Engineer: The target is a GTPase from a Bacteroidota bacterium: MQNQNTELIFLYNADSGLANAVLDTIHKTLSPSTYSCKLCLLTYGATSMKEEWKKFLDTLPAKKTFLHKDEVEKIPEFKNIPLPAVLLKKMGKAEIIISSEDFKSLDLEGLMKSIKKHFK

The starting minibinder is: NHHHLSLEEKIRAIREDAEEIYAEVKAEYGEYLSDEEILELIIKLFEILLNDEDFWERMEENGETDYVDKKALEVVIKDLKAELEALRQ

In silico complex, binder last:
Amino acid sequence: MQNQNTELIFLYNADSGLANAVLDTIHKTLSPSTYSCKLCLLTYGATSMKEEWKKFLDTLPAKKTFLHKDEVEKIPEFKNIPLPAVLLKKMGKAEIIISSEDFKSLDLEGLMKSIKKHFK
Amino acid sequence: NHHHLSLEEKIRAIREDAEEIYAEVKAEYGEYLSDEEILELIIKLFEILLNDEDFWERMEENGETDYVDKKALEVVIKDLKAELEALRQ
């Protein structure tokens, strides 16, 4: 029941595409303190999700949707949300559960705890 | 049909991406990285992405494989390696 109508939506502050994937990886590696997508920094290694993060997501009874900045900008409901952010969508209603401001003080463990508290 | 670019058109698009990456990295890190080092970095990251099945799955979902595919990327990597070898001569 909850799985059918529950969705976690991850909004990245990073554009999609080959060139941007390479540029973001270079930026994260050479200057992580200036990289603007904390969600990306916390949950990704070079080009792929961290295994600890994948395992955590698999424990959650929700559909997981990942949107890049260029995709977010095309969605009227989401285009004005400061990035990065995590939304929880229940019964067609999406609410911000982790804001861009919240990310400033999070590490990976804190991120996982913050998400988990919305699930029983 | 505009969703079916030729192999040559995809190769050109990827080369344009490589040129963009090179220019951005040189502008930001050119005081710390030589032209050879920048080219090496691009090649290595393209190789990593070539073999990253999650990356290609997302590219497909976003319709980006109409412009970039594995075969075209393989060709560009080969060309960039030849350029790197020429720089080392």

Analyst: Every structure and outcome here comes from computed predictions, not measurements.

Engineer: The first step changes the binder's E to R at position 24, I to L at 48, D to S at 52 and R to M at 58. On the target, E24 touches L23, I48 and D52 meet T47, and R58 grazes Y44 and F66. Does this help, hurt or do neither?

Analyst: It helps predicted binding and becomes the current lead. R24 and L48 keep the same partners, S52 hydrogen-bonds to target S48 and the T47 backbone, and M58 rests against target H68. Small serine may fit that loop better, though no substitution is isolated.

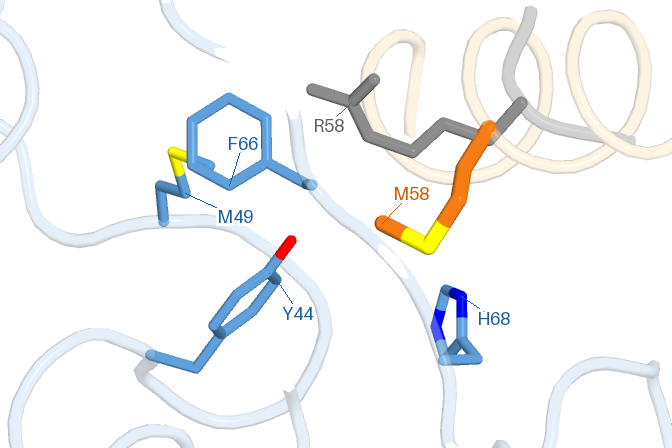
R to M at position 58 (old side chain gray, new orange), with target Y44, M49, F66 and H68 in blue. In every panel, a dashed line is a polar contact in that particular model; some don't hold up in repeat predictions, and the text doesn't count them.

Engineer: Next come L to M at position 41, D to N at 54 and L to Y at 73. L41 touches target I26, D54 bonds to target K54 and the M49 backbone, and L73 grazes target L18. Positive, negative or null for affinity?

Analyst: Strongly negative, by prediction. The binder cannot be placed reliably, so losing D54's salt bridge is only a possible cause.

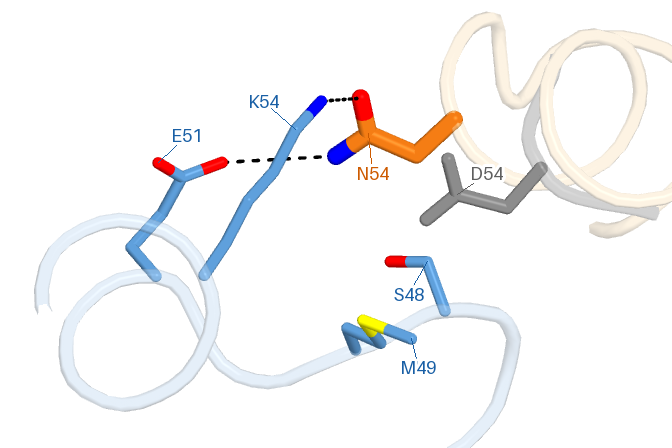
D to N at position 54, near target S48, M49, E51 and K54.

Engineer: Rate I to V at position 14, M to I at 58 and E to Q at 64. The old residues meet target L18, H68 and S16, respectively.

Analyst: Beneficial in the model, and all three carry forward. V14 and Q64 keep those partners, while I58 lies against target F66. Binder N62 gains contacts with target E71 and the F66 backbone. Neutral glutamine may relieve repulsion from target D70 while preserving the hydrogen bond.

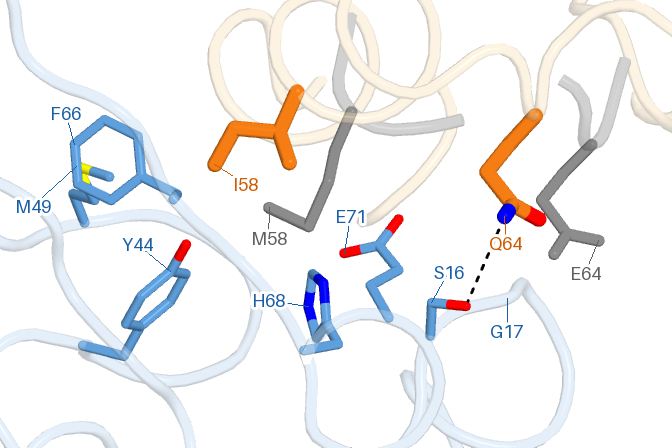
M to I at position 58 and E to Q at 64, near target S16, F66, H68 and E71.

Engineer: Take F to L at position 46, F to M at 55 and I to N at 58. The two rings cover target L18, A21 and V22, and I58 meets target F66. Does binding go down?

Analyst: Yes, predicted binding falls sharply, and no dependable complex emerges. Together the substitutions may remove too much nonpolar surface.

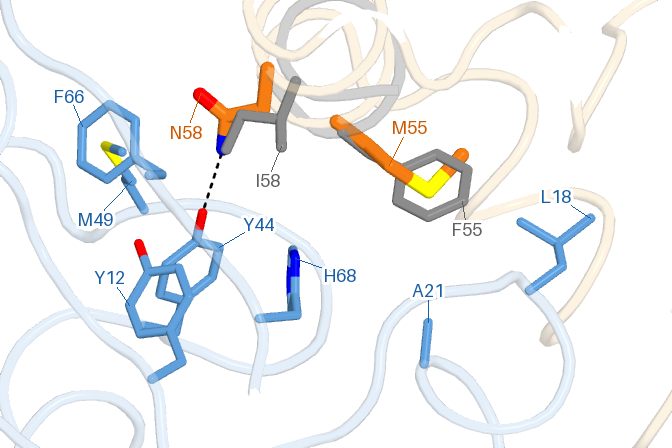
I to N at position 58 and F to M at 55, near target L18, A21 and F66.

Engineer: Now L to F at positions 48 and 49, D to N at 54 and Q to G at 64. On the target, both leucines touch T47, L49 also meets A21, and D54 and Q64 bond to M49 and S16. Better, worse or the same?

Analyst: Much worse, as modelled. F48 keeps target T47 and F49 meets target A21 and V22, but binder positions 52, 54 and 64 lose hydrogen bonds. The rings may crowd the target loop.

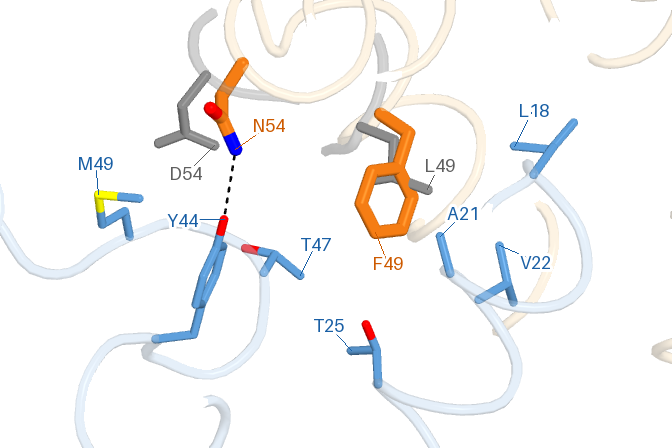
L to F at position 49 and D to N at 54, near target A21, V22, T47 and M49.

Engineer: Consider I to V at position 21, E to A at 61 and E to K at 74. I21, in helix 1, touches target A19, V22 and L23; neither glutamate has a lasting contact. Does this help or hurt?

Analyst: It helps predicted binding and becomes the current lead. V21 keeps all three partners, while A61 and K74 make no stable contact. Binder D17 gains target L18 and Q64 bonds to target E71, though Y29 leaves target I26. A subtler fit or reduced negative charge could be responsible.

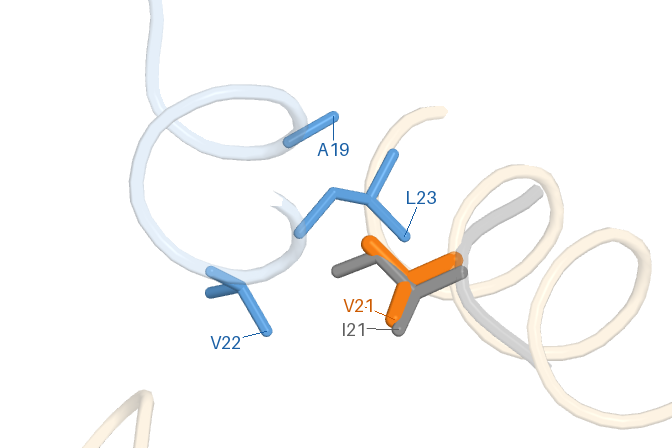
I to V at position 21, near target A19, V22 and L23.

Engineer: Next are L to I at position 41, L to M at 87 and R to K at 88. Only L41 touches the target, at I26. Positive, negative or null?

Analyst: Null for predicted affinity, so the current lead stays. I41 keeps that contact and the others remain uninvolved, plausibly because the chemistry changes little.

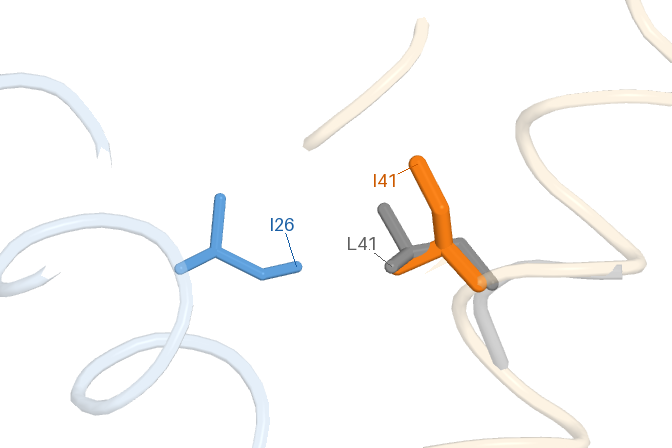
L to I at position 41, beside target I26.

Engineer: Rate D to Y at position 17, L to E at 48 and N to E at 62. D17 touches target L18 and A19, L48 meets target T47, and N62 bonds to target F66 and E71.

Analyst: Very harmful in the prediction, with no trustworthy arrangement to inspect. E62 might repel target E71.

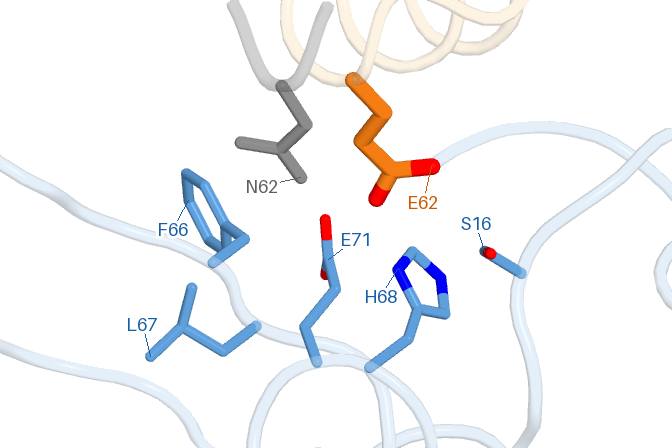
N to E at position 62, near target F66, H68 and E71.

Engineer: Take Y to D at position 29, L to Y at 41 and L to I at 73. The old residues touch target L30, I26 and, faintly, L18. Does binding drop?

Analyst: Yes, computed binding drops steeply, and the binder's placement is uncertain. Charge or bulk may suit these nonpolar partners poorly.

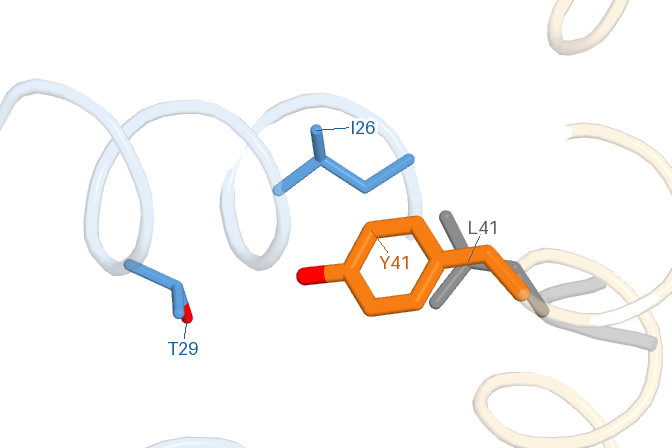
L to Y at position 41, near target I26 and T29.

Engineer: Now D to V at position 17, R to I at 24 and L to Q at 48. D17 touches target L18 and A19; the others meet target L23 and T47. Better, worse or the same?

Analyst: Far worse, as predicted. All three keep their partners, but binder V21 loses target V22 and Q64 loses its bond to target E71. These small changes don't explain so large a decline.

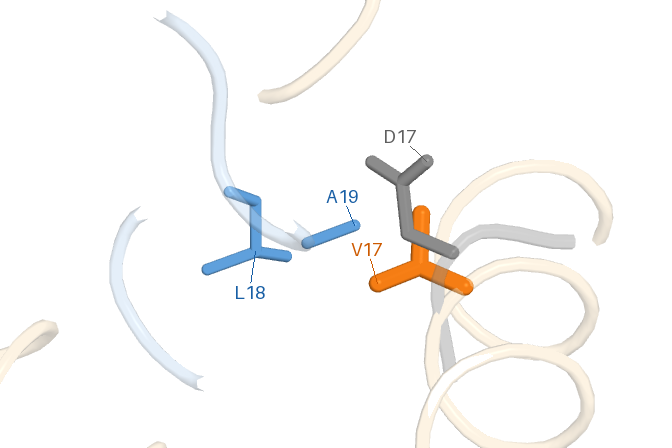
D to V at position 17, near target L18 and A19.

Engineer: Consider V to L at position 14, L to H at 48 and N to R at 62. V14 and L48 touch target L18 and T47; N62 bonds to target F66 and E71. Does this help or hurt?

Analyst: It hurts predicted binding badly, leaving the new contacts unresolved. Arginine may be too long to reproduce asparagine's hydrogen bonds.

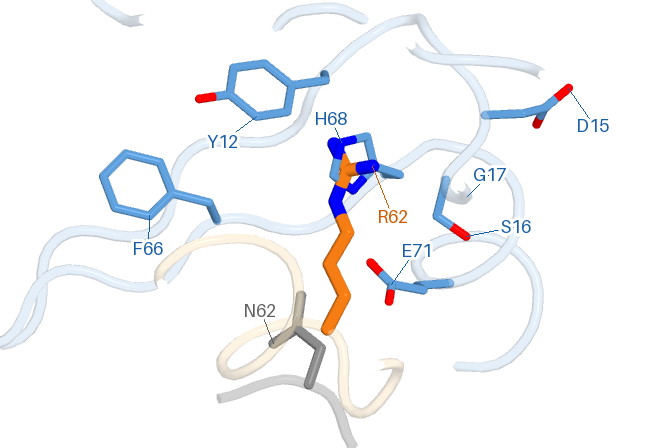
N to R at position 62, overlaid on the earlier design's pose, near target F66, H68 and E71.

Engineer: Next, D to W at position 17, R to G at 24 and L to V at 45. The first two cover target L18, A19 and L23; L45, in helix 2, meets target V22, T25 and I26. Positive, negative or null?

Analyst: Heavily negative for expected affinity, without a reliable structure. Glycine might destabilize helix 1, and valine might fit less well than leucine.

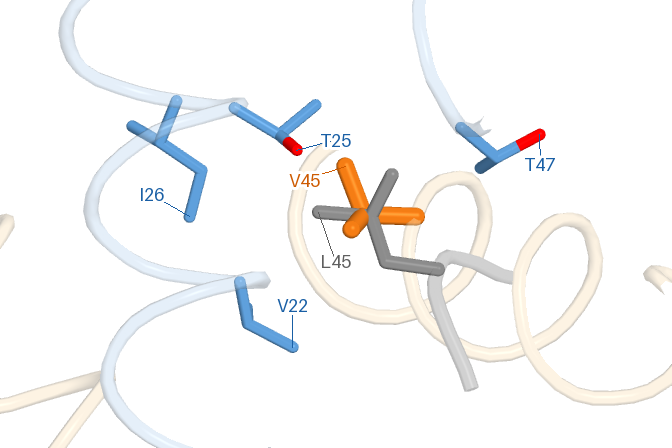
L to V at position 45, near target V22, T25 and I26.

Engineer: Rate Y to H at position 29, L to F at 45 and N to G at 62. Y29 touches target L30, L45 meets target V22, T25 and I26, and N62 bonds to target F66 and E71.

Analyst: Very harmful, as computed. H29 keeps its partner, F45 trades target V22 for T29, and G62 loses both hydrogen bonds. Position 45 may need leucine's shape, although the lost bonds could matter as much.

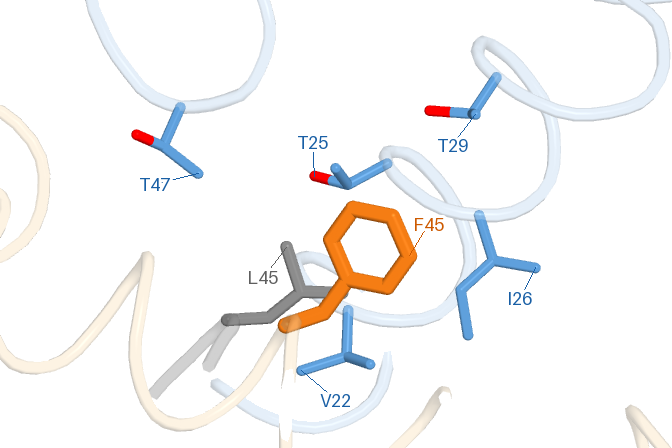
L to F at position 45, near target V22, T25, I26 and T29.

Engineer: Take L to F at position 48, F to R at 55 and Q to R at 64. L48 touches target T47, F55 covers target L18 and A21, and Q64 bonds to target S16 and E71. Does binding go down?

Analyst: Yes, modelled binding falls a long way. F48 keeps its partner, but neither arginine holds a contact, the binder shifts, and its S52 loses both hydrogen bonds. A charge at 55 probably suits the nonpolar patch poorly.

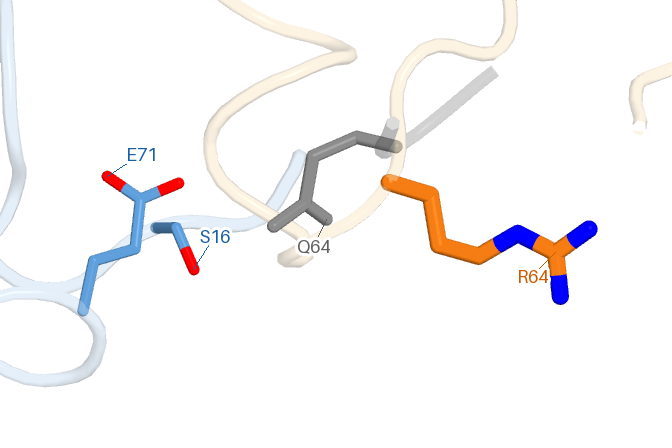
Q to R at position 64, near target S16 and E71.

Engineer: Now Y to K at position 29, F to Q at 46 and I to Q at 58. Y29 touches target L30, F46 covers target L18 and V22, and I58 meets target F66. Better, worse or the same?

Analyst: Much worse in the prediction. K29 disengages, Q46 only brushes its partners, and Q58 moves to target H68, while binder N62 and Q64 each lose a hydrogen bond. Polar side chains seem poor replacements for this hydrophobic packing.

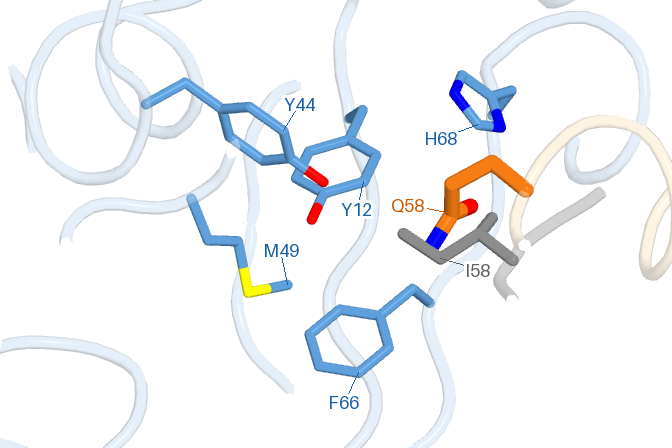
I to Q at position 58, near target F66 and H68.

Engineer: Consider E to K at position 20, F to Y at 55 and L to F at 73. E20 and L73 graze target A19 and L18; F55 covers target L18 and A21. Does this help or hurt?

Analyst: It hurts predicted binding greatly. K20 stays marginal and F73 settles against target L18, but Y55 loosens from its partners and Q64 loses target S16. The added hydroxyl may be hard to bury, or F73 may crowd the patch.

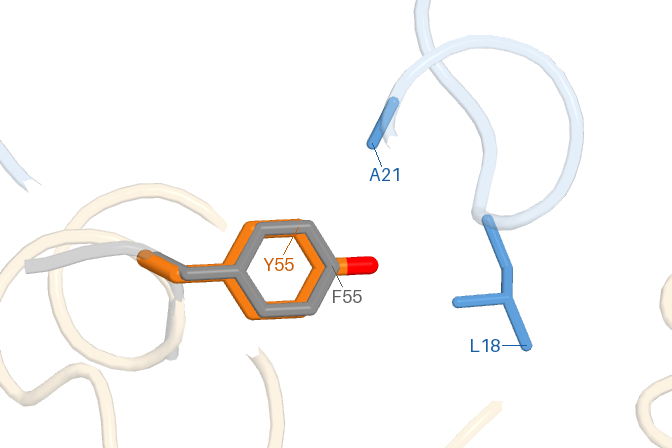
F to Y at position 55, near target L18 and A21.

Engineer: Which design is best overall?

Analyst: The one carrying the first, third and sixth steps, predicted to bind far better than the start, with a confidently modelled interface: NHHHLSLEEKIRAVREDAEEVYARVKAEYGEYLSDEEILELIIKLFELLLNSEDFWEIMEANGQTDYVDKKALKVVIKDLKAELEALRQ

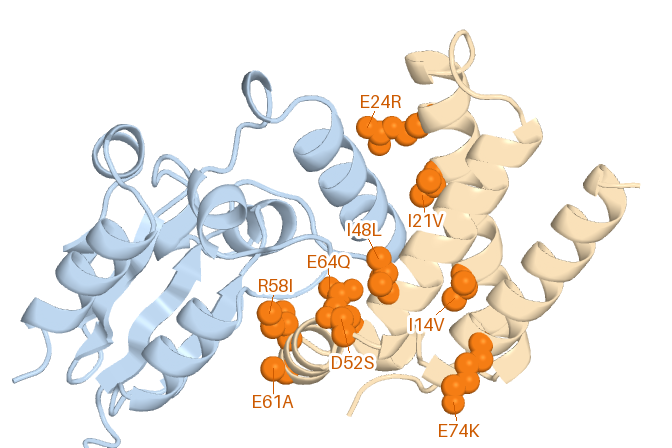
The final complex, with the target pale blue, the binder pale orange and changed side chains as orange spheres.

Engineer: What does this target want from a binder?

Analyst: The predictions favor a nonpolar face against the target's helical stretch from L18 to L30: binder V14, V21, L45 and L49, leucine or isoleucine at 41, and aromatic Y29, F46 and F55, flanked by D17 and R24. Binder L48 and I58 extend that packing to target T47 and F66.

Around it, they favor hydrogen bonds from binder S52 and D54 to the target's T47 to M49 loop, and from the neutral amides N62 and Q64 to target F66, E71 and S16.

They disfavor bulkier rings at binder positions 41, 45, 48 and 49, polar replacements at 46, 48, 55 and 58, and charges at 62 or 64. Because the substitutions come in groups, each preference remains an inference.